# Reading a nanobody interface on an HTH-like protein

The target is an HTH-like domain-containing protein from Enterobacterales: MKYVFIEKHQAEFSIKAMCRVLQVARSGWYAWRQRRHQINRRQQFRLVCDDAVRQTFAKAKQRYGAPRLADELPEYNIKTIAASLRRQGLRAKASRRFSPLSYREHV

The starting binder is a nanobody of 117 residues: EVQLVESGGGLVQPGGSLRLSCVGSGRTSGILYIGWYRQAPGQEPEFLARIYFDGLTDYADSVKGRFTISRDLAKSTVYLQMDYLKPEDTAVYYCNAELVRRGDNAWGQGTQVTVSS

Predicted complex (target, then binder):
Amino acid sequence: MKYVFIEKHQAEFSIKAMCRVLQVARSGWYAWRQRRHQINRRQQFRLVCDDAVRQTFAKAKQRYGAPRLADELPEYNIKTIAASLRRQGLRAKASRRFSPLSYREHV
Amino acid sequence: EVQLVESGGGLVQPGGSLRLSCVGSGRTSGILYIGWYRQAPGQEPEFLARIYFDGLTDYADSVKGRFTISRDLAKSTVYLQMDYLKPEDTAVYYCNAELVRRGDNAWGQGTQVTVSS
Repeated sequence: MKYVFIEKHQAEFSIKAMCRVLQVARSGWYAWRQRRHQINRRQQFRLVCDDAVRQTFAKAKQRYGAPRLADELPEYNIKTIAASLRRQGLRAKASRRFSPLSYREHV
Repeated sequence: EVQLVESGGGLVQPGGSLRLSCVGSGRTSGILYIGWYRQAPGQEPEFLARIYFDGLTDYADSVKGRFTISRDLAKSTVYLQMDYLKPEDTAVYYCNAELVRRGDNAWGQGTQVTVSS
């Protein structure tokens, strides 16, 4: 997104120059920035939640579903964590039961 | 719980620079954004800058072009670079974290910045 580029680089390049190169009006940039102050808290919540779920899921070596992840992430309820897993396509692996003591062989 | 600790304040001459640091600890996975505020004696708190989770930034008009907010995610630290300081920038500077739970915020203890010859 052109305005996101401008915002990320405004300390390095002038607003006027970036607007010219990206073919956007400076007034459009300032209007967009003003609306960013009104970006609803819901968008940031989703990004934060998805990142926390993804990192915690990786720490659990992809073996935890939503109920067990909720024990590690008490700021989110189970339904929120489950929705995050679905959005990201993260699926818990089957539990490994190959410890010698927990596996009874028919042999 | 989130804990924030500011550092880097001090005495500086007009035209000088300072870099404030805000180190976060505790359950930082619930932070939506971190911002800087300041309060001079007898004044209301003033918003200065904030950095969102996705790295986008926002500045008050009073400090734009002189102050720069940034972060180092590996150090759990947010910085405020303050250039071309003026006597009117003298205040206690606070960092603040907006948390995922509505109405829930964490504040640092503040760090004094004094701009005087």

The site centres on a helical stretch of the target, where nonpolar F45, L47 and V48 lie among polar R41, Q44 and D51. Nearby, target residues E72 to Y76 run from a helix into a loop.

All structures and binding effects here are inferred by computation, and none is measured. Numbering is sequential along each chain, with no antibody scheme applied. Each trial starts from the best design so far, called the baseline.

## CDR1 and CDR2 along the helix and loop

What is the effect of L32->H + F53->N? Binder L32, in CDR1, rests against target R41, Q44, F45 and V48. Binder F53, in CDR2, covers target L47, V48 and D51 and makes a backbone hydrogen bond to Q44. Predicted affinity drops sharply, and no reliable pose emerges. Polar side chains probably suit this partly greasy surface poorly, though the trial cannot divide the blame.

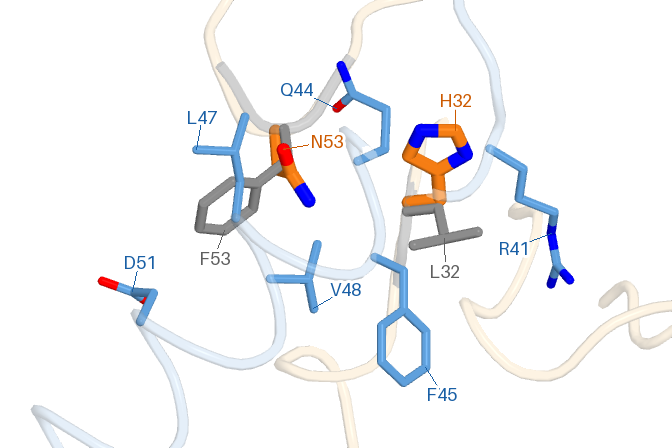
L32->H + F53->N is laid onto the earlier pose, with old side chains gray, new ones orange and target residues, including F45, L47 and V48, blue. In every panel, a dashed line is a polar contact in that particular model; only those that persist from model to model count as bonds in the text.

Should L32->N + T57->A bind worse than the baseline, given that it replaces the same leucine and a CDR2 threonine with no lasting target contact? Yes, it should, by prediction. The model settles on no dependable arrangement. Losing the leucine's packing seems the likelier cause, since a polar amide is costly to bury.

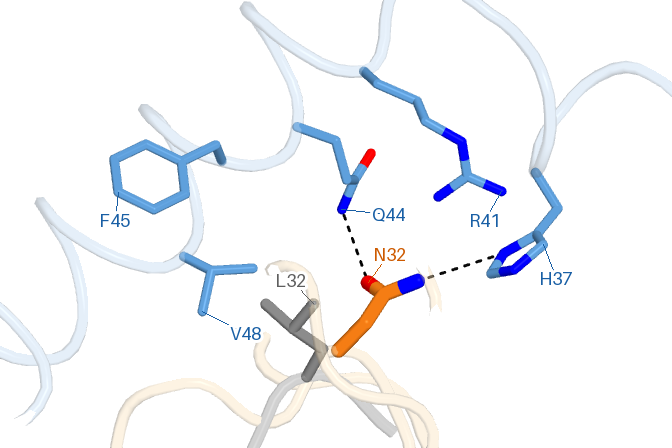
L32->N is shown with target H37, R41, Q44, F45 and V48.

Does R27->Y make the binder bind better? This CDR1 arginine forms a salt bridge with target E75, leans on P74 and hydrogen-bonds to the backbone of E72. No, predicted binding is far worse. The pose becomes uncertain, but a reasonable inference is that this acidic patch favors a positive charge, which tyrosine lacks.

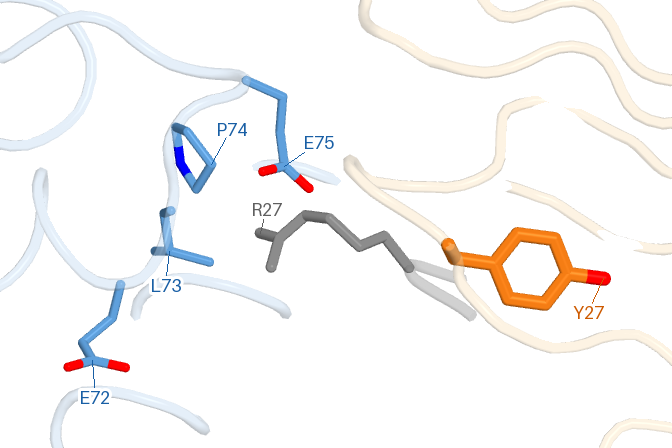
R27->Y is laid onto the earlier pose beside target E72, L73, P74 and E75.

What follows from S29->P + D58->T? Binder S29 hydrogen-bonds to target E75, while binder D58 has no consistent partner. Modelled binding is about unchanged, so the starting design remains the baseline. Proline only grazes target E75, and binder R27 loses its packing against target P74, suggesting that neither this packing nor the serine's bond is essential.

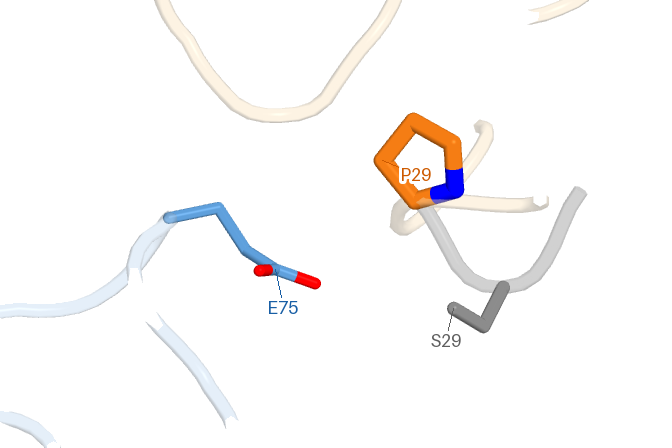
S29->P appears beside target E75, with the old binder laid onto the new pose.

How well does the binder do after Y33->I + F53->Y? Its Y33, in CDR1, makes no stable contact, and its F53 lies over target L47, V48 and D51. It is predicted to bind better, and both substitutions enter the baseline. Binder I33 now meets target R41, while Y53 keeps the old ring's contacts, adds packing on target Q44 and hydrogen-bonds to D51. Elsewhere, binder D54, D61 and E98 gain contacts with target Q44, I15 and H37, respectively. Either substitution could explain the gain.

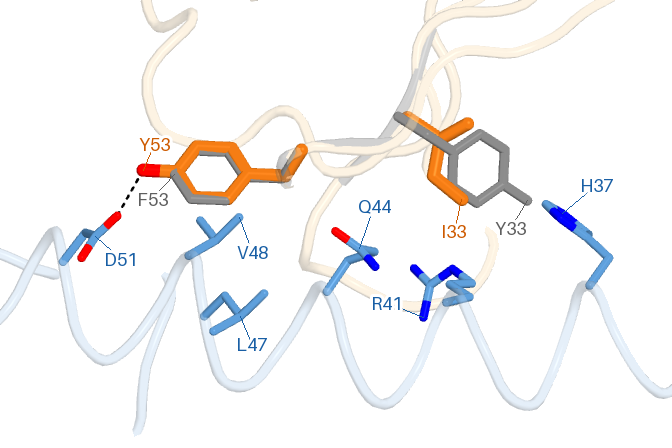
Y33->I + F53->Y is shown with target R41, Q44, L47 and D51, the old binder laid onto the new pose.

Does binding rise after L32->I, which swaps the leucine against target R41, Q44, F45 and V48 for its isomer? No, computed binding falls. Isoleucine misses target F45, and binder E98 loses its hydrogen bond to target H37. Shape seems to matter here, since isoleucine is similarly greasy but branches closer to the backbone.

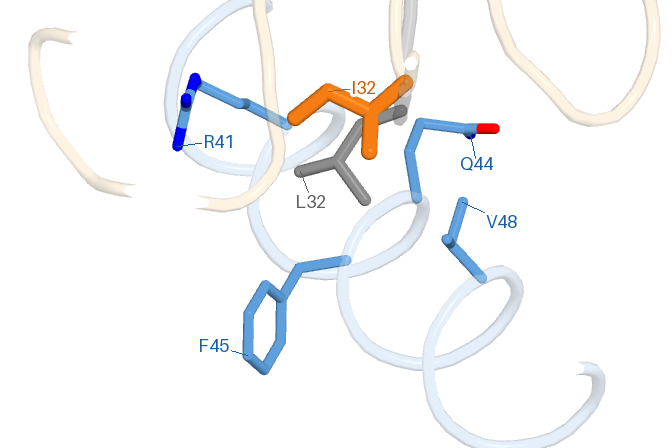
L32->I is shown among target R41, Q44, F45 and V48.

## CDR3 beside target R41 and F45

How does E98->L affect affinity, when this CDR3 glutamate forms a salt bridge with target R41 and a hydrogen bond with H37? Predicted affinity decreases greatly. Leucine scarcely reaches target R41, and binder L32, D58 and D61 lose contacts with target R41, R33 and I15, respectively. The charge pair probably helps position a wider stretch of the interface.

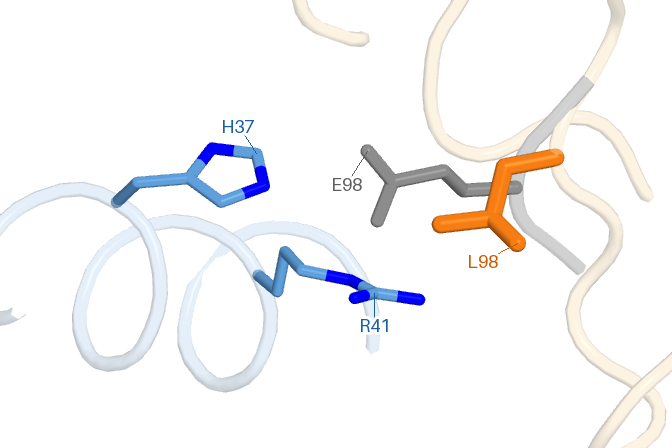
E98->L is shown with target H37 and R41.

Should we expect weaker binding from V100->P, at the CDR3 valine that nestles against target F45, E75 and Y76? No, it is predicted to bind better, and proline joins the baseline. It touches the same residues, while binder D61 slips off target I15, so contacts do not explain the gain. Proline restricts the backbone and may hold the loop in a suitable shape.

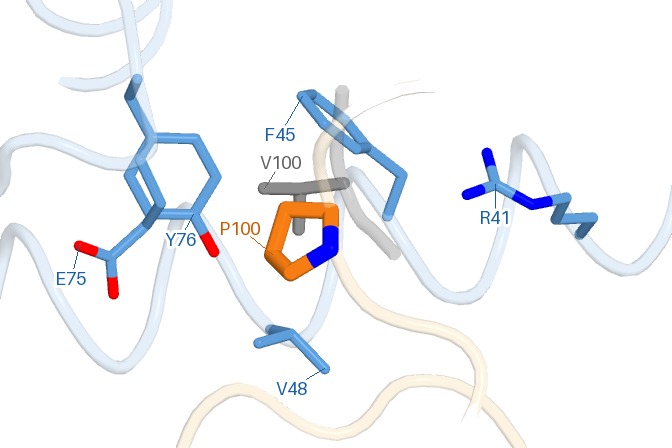
V100->P is shown with target residues including F45, E75 and Y76.

## The CDR2 flank

What consequence does Y59->G have, at a binder residue whose backbone hydrogen-bonds to target R33? Essentially none is predicted, and the baseline keeps its tyrosine. Glycine makes the same bond, although binder D54 loses touch with target L47. A backbone interaction needs no particular side chain, which may explain the tolerance.

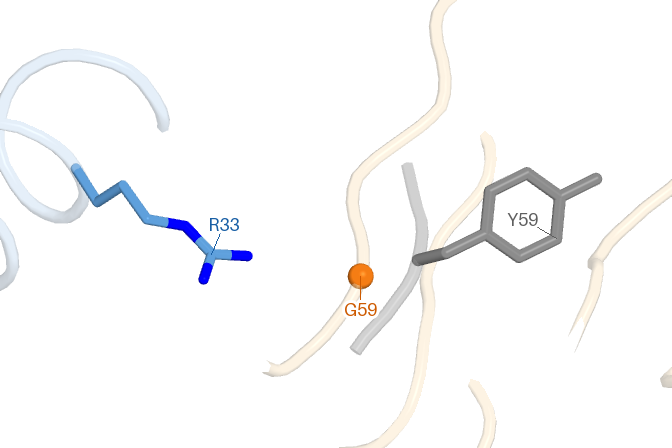
Y59->G is shown beside target R33.

How does the binder fare after L32->F + Y52->T? Its L32 sits against target R41, Q44, F45 and V48, and its Y52 now lies along target H37, N40 and Q44, hydrogen-bonding to H37. It is expected to bind far less well. Phenylalanine keeps the leucine's partners, but threonine reaches only target I39 and Q44. Binder L99 loses its backbone bond to target R41, and binder R50 comes near that like charge. Crowding at 32, the missing ring at 52, or both could be responsible.

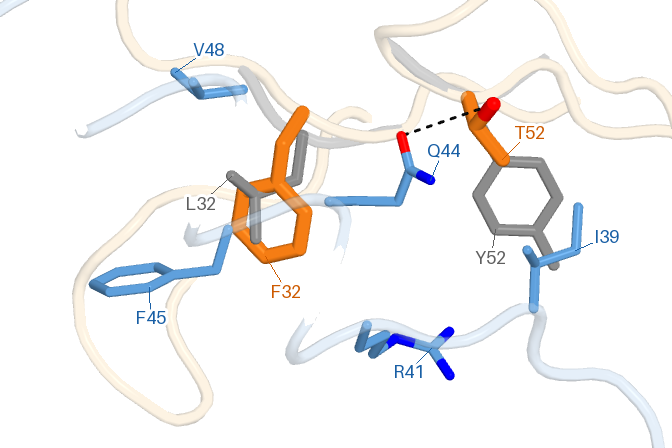
L32->F + Y52->T appears with target I39, R41, Q44, F45 and V48, the old binder laid onto the new pose.

Does binding increase with D54->L + L56->Y? Binder D54 contacts target Q44 and L47, bonding to Q44 through both backbone and side chain, while binder L56 has no regular partner. No, it falls in the model. Leucine lies against target Q43, Q44 and L47 and keeps only the backbone bond, and tyrosine just brushes Q43 and Q44. The lost side-chain bond is a plausible cause, though it is not tested alone.

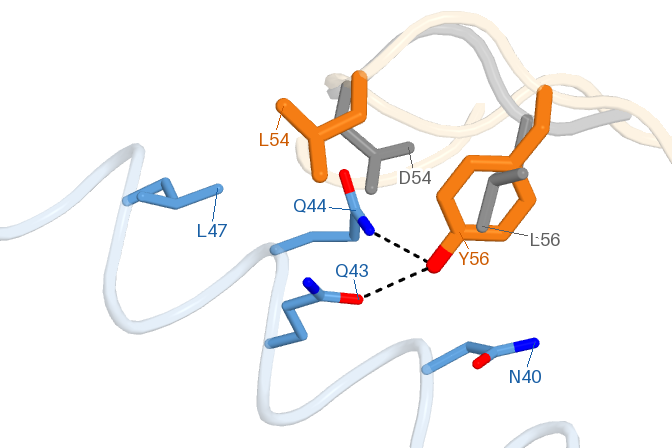
D54->L + L56->Y is shown with target N40, Q43, Q44 and L47.

## The surface shared by CDR1 and CDR3

What does P100->W do to affinity, replacing the proline against target F45, E75 and Y76? Computed affinity decreases. Tryptophan keeps target F45 and E75 and adds a backbone bond to R41, but loses Y76. Binder R27 and D61 also regain packing, so new contacts do not guarantee improvement. A compact residue that restrains the loop seems to fit better.

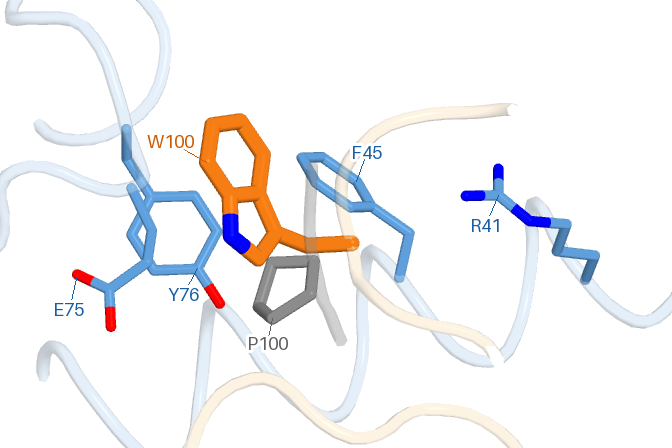
P100->W is shown with target R41, F45, E75 and Y76.

Should L32->N alone bind worse than the baseline, whose leucine spans target R41, Q44, F45 and V48? Yes, the prediction is much worse. Asparagine retains only target Q44, and binder L99 loses its backbone bond to target R41. With the substitution now isolated, the case for nonpolar packing at 32 is stronger.

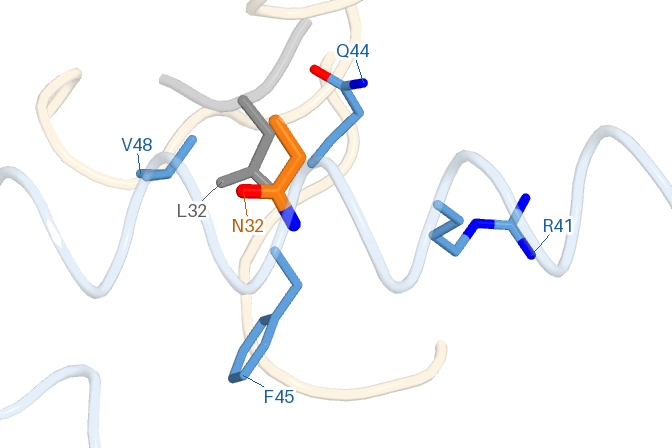
L32->N is shown among target R41, Q44, F45 and V48.

Does G30->S + E98->D improve binding? Binder G30, in CDR1, only skims target V48, and binder E98 pairs with target R41. Yes, predicted binding goes up, and both substitutions are carried forward. Serine lightly touches target V48 and E75, aspartate keeps the salt bridge while also packing against R41, and binder D61 regains target I15. The shorter acid may seat the arginine more snugly, but serine could contribute too.

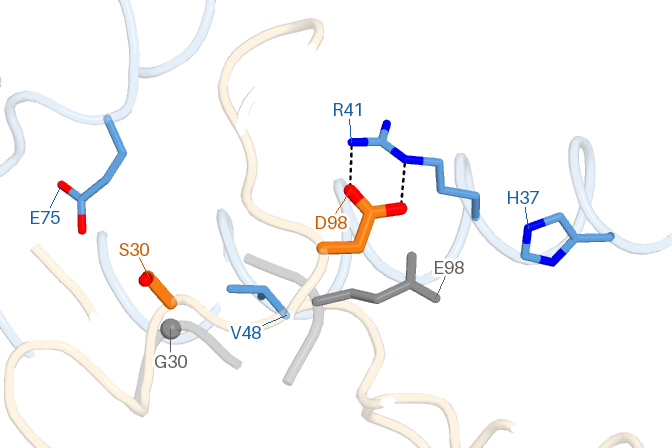
G30->S + E98->D is shown with target H37, R41, V48 and E75.

What comes of L56->F + L99->T, where binder L56 now grazes target N40 and the backbone of binder L99 bonds to target R41? Modelled binding becomes weaker. Both contacts persist, so they offer no explanation. An effect on loop shape is possible, but it cannot be assigned to either substitution.

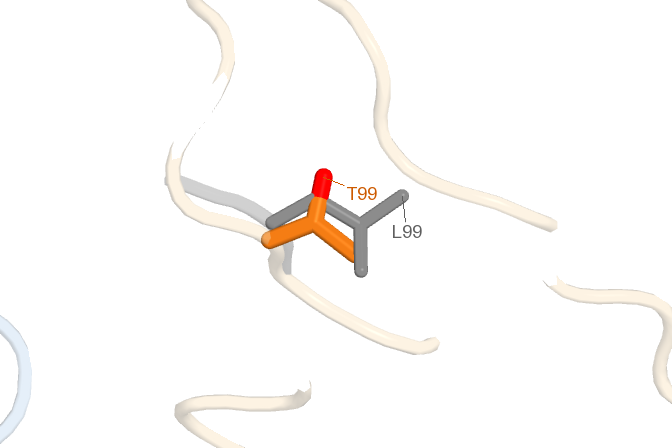
L99->T is shown with no target residue near enough to draw.

## Around target V48

How well does the binder hold after L32->I + Y53->N? Its leucine meets target R41, Q44, F45 and V48, while its tyrosine covers Q44, L47, V48 and D51, with hydrogen bonds to Q44 and D51. It is predicted to hold less well. Isoleucine loses target V48, and asparagine keeps only that residue. Reduced packing is the likely reason, but L32->I is already unfavorable alone, so the cost of losing the ring remains uncertain.

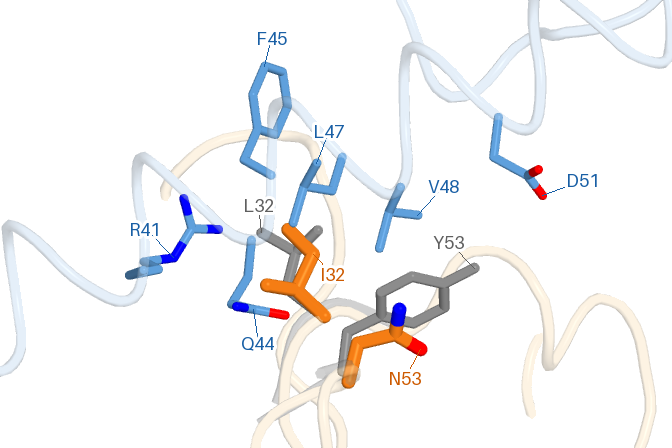
L32->I + Y53->N is shown with target R41, Q44, F45, L47, V48 and D51.

Does binding rise when L32->T replaces that same leucine? No, it falls steeply in the prediction. Threonine reaches target Q44 and V48 but neither R41 nor F45. Target R41 also loses its packing with binder D98 and its bond to the backbone of binder L99. A short, polar side chain apparently fills too little of the space and unsettles its neighbours.

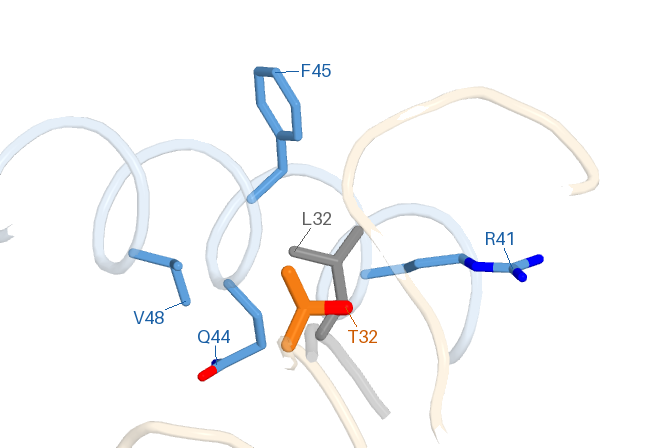
L32->T is shown among target R41, Q44, F45 and V48.

What effect does S30->I have, at a serine in only glancing contact with target V48 and E75? There is no discernible change in predicted affinity, so serine stays. Isoleucine settles against target E75, while binder Y53 loses its packing on target D51. These changes may offset each other, or this edge position may simply matter little.

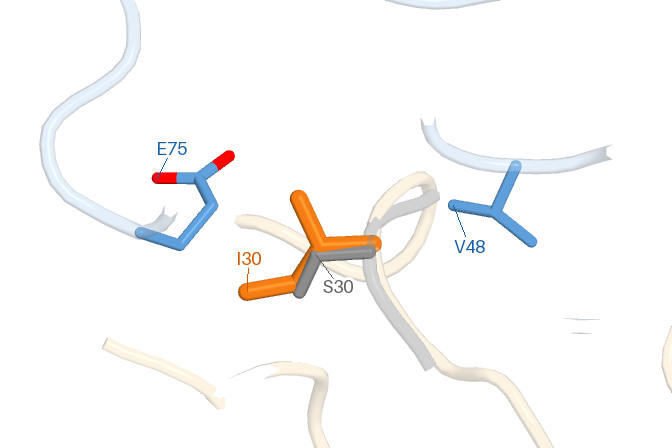
S30->I is shown beside target V48 and E75.

## The whole interface

The best design carries G30->S + Y33->I + F53->Y + E98->D + V100->P. It is predicted to bind far better than the start, and its interface is modelled with confidence.

Its sequence is: EVQLVESGGGLVQPGGSLRLSCVGSGRTSSILIIGWYRQAPGQEPEFLARIYYDGLTDYADSVKGRFTISRDLAKSTVYLQMDYLKPEDTAVYYCNADLPRRGDNAWGQGTQVTVSS

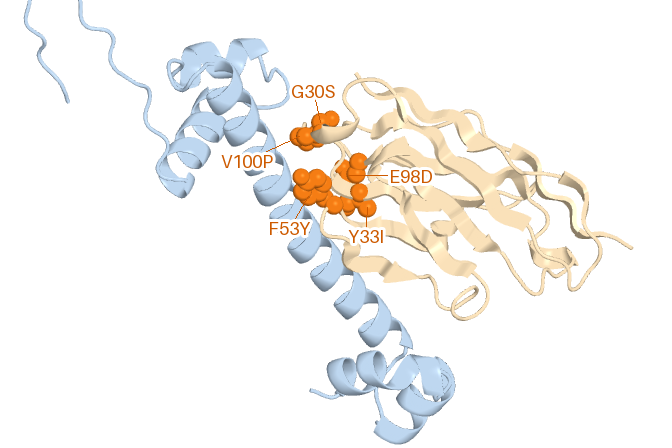
The final complex shows the target in pale blue and the binder in pale orange, with side chains that differ from the start as orange spheres.

So what does this target want? The predictions most consistently favor leucine at binder position 32, against target R41, Q44, F45 and V48. Beside it they favor an acid at 98 to pair with target R41, and compact proline at 100 against target F45, E75 and Y76. Arginine at 27 supplies the positive partner for target E75.

In CDR2, the favored design has tyrosines at 52 and 53, combining packing with hydrogen bonds to target H37 and D51, and aspartate at 54 bonding to target Q44. These preferences are less certain because they come from paired substitutions, as do those for binder I33 and for aspartate over glutamate at 98. Binder positions 29, 30, 58 and 59 appear more forgiving.

The predictions argue against polar or beta-branched residues at 32, removing the charge at 27 or 98, and bulky tryptophan at 100. They favor modest changes in side-chain length and shape that preserve the nonpolar centre and the charge pairs around it.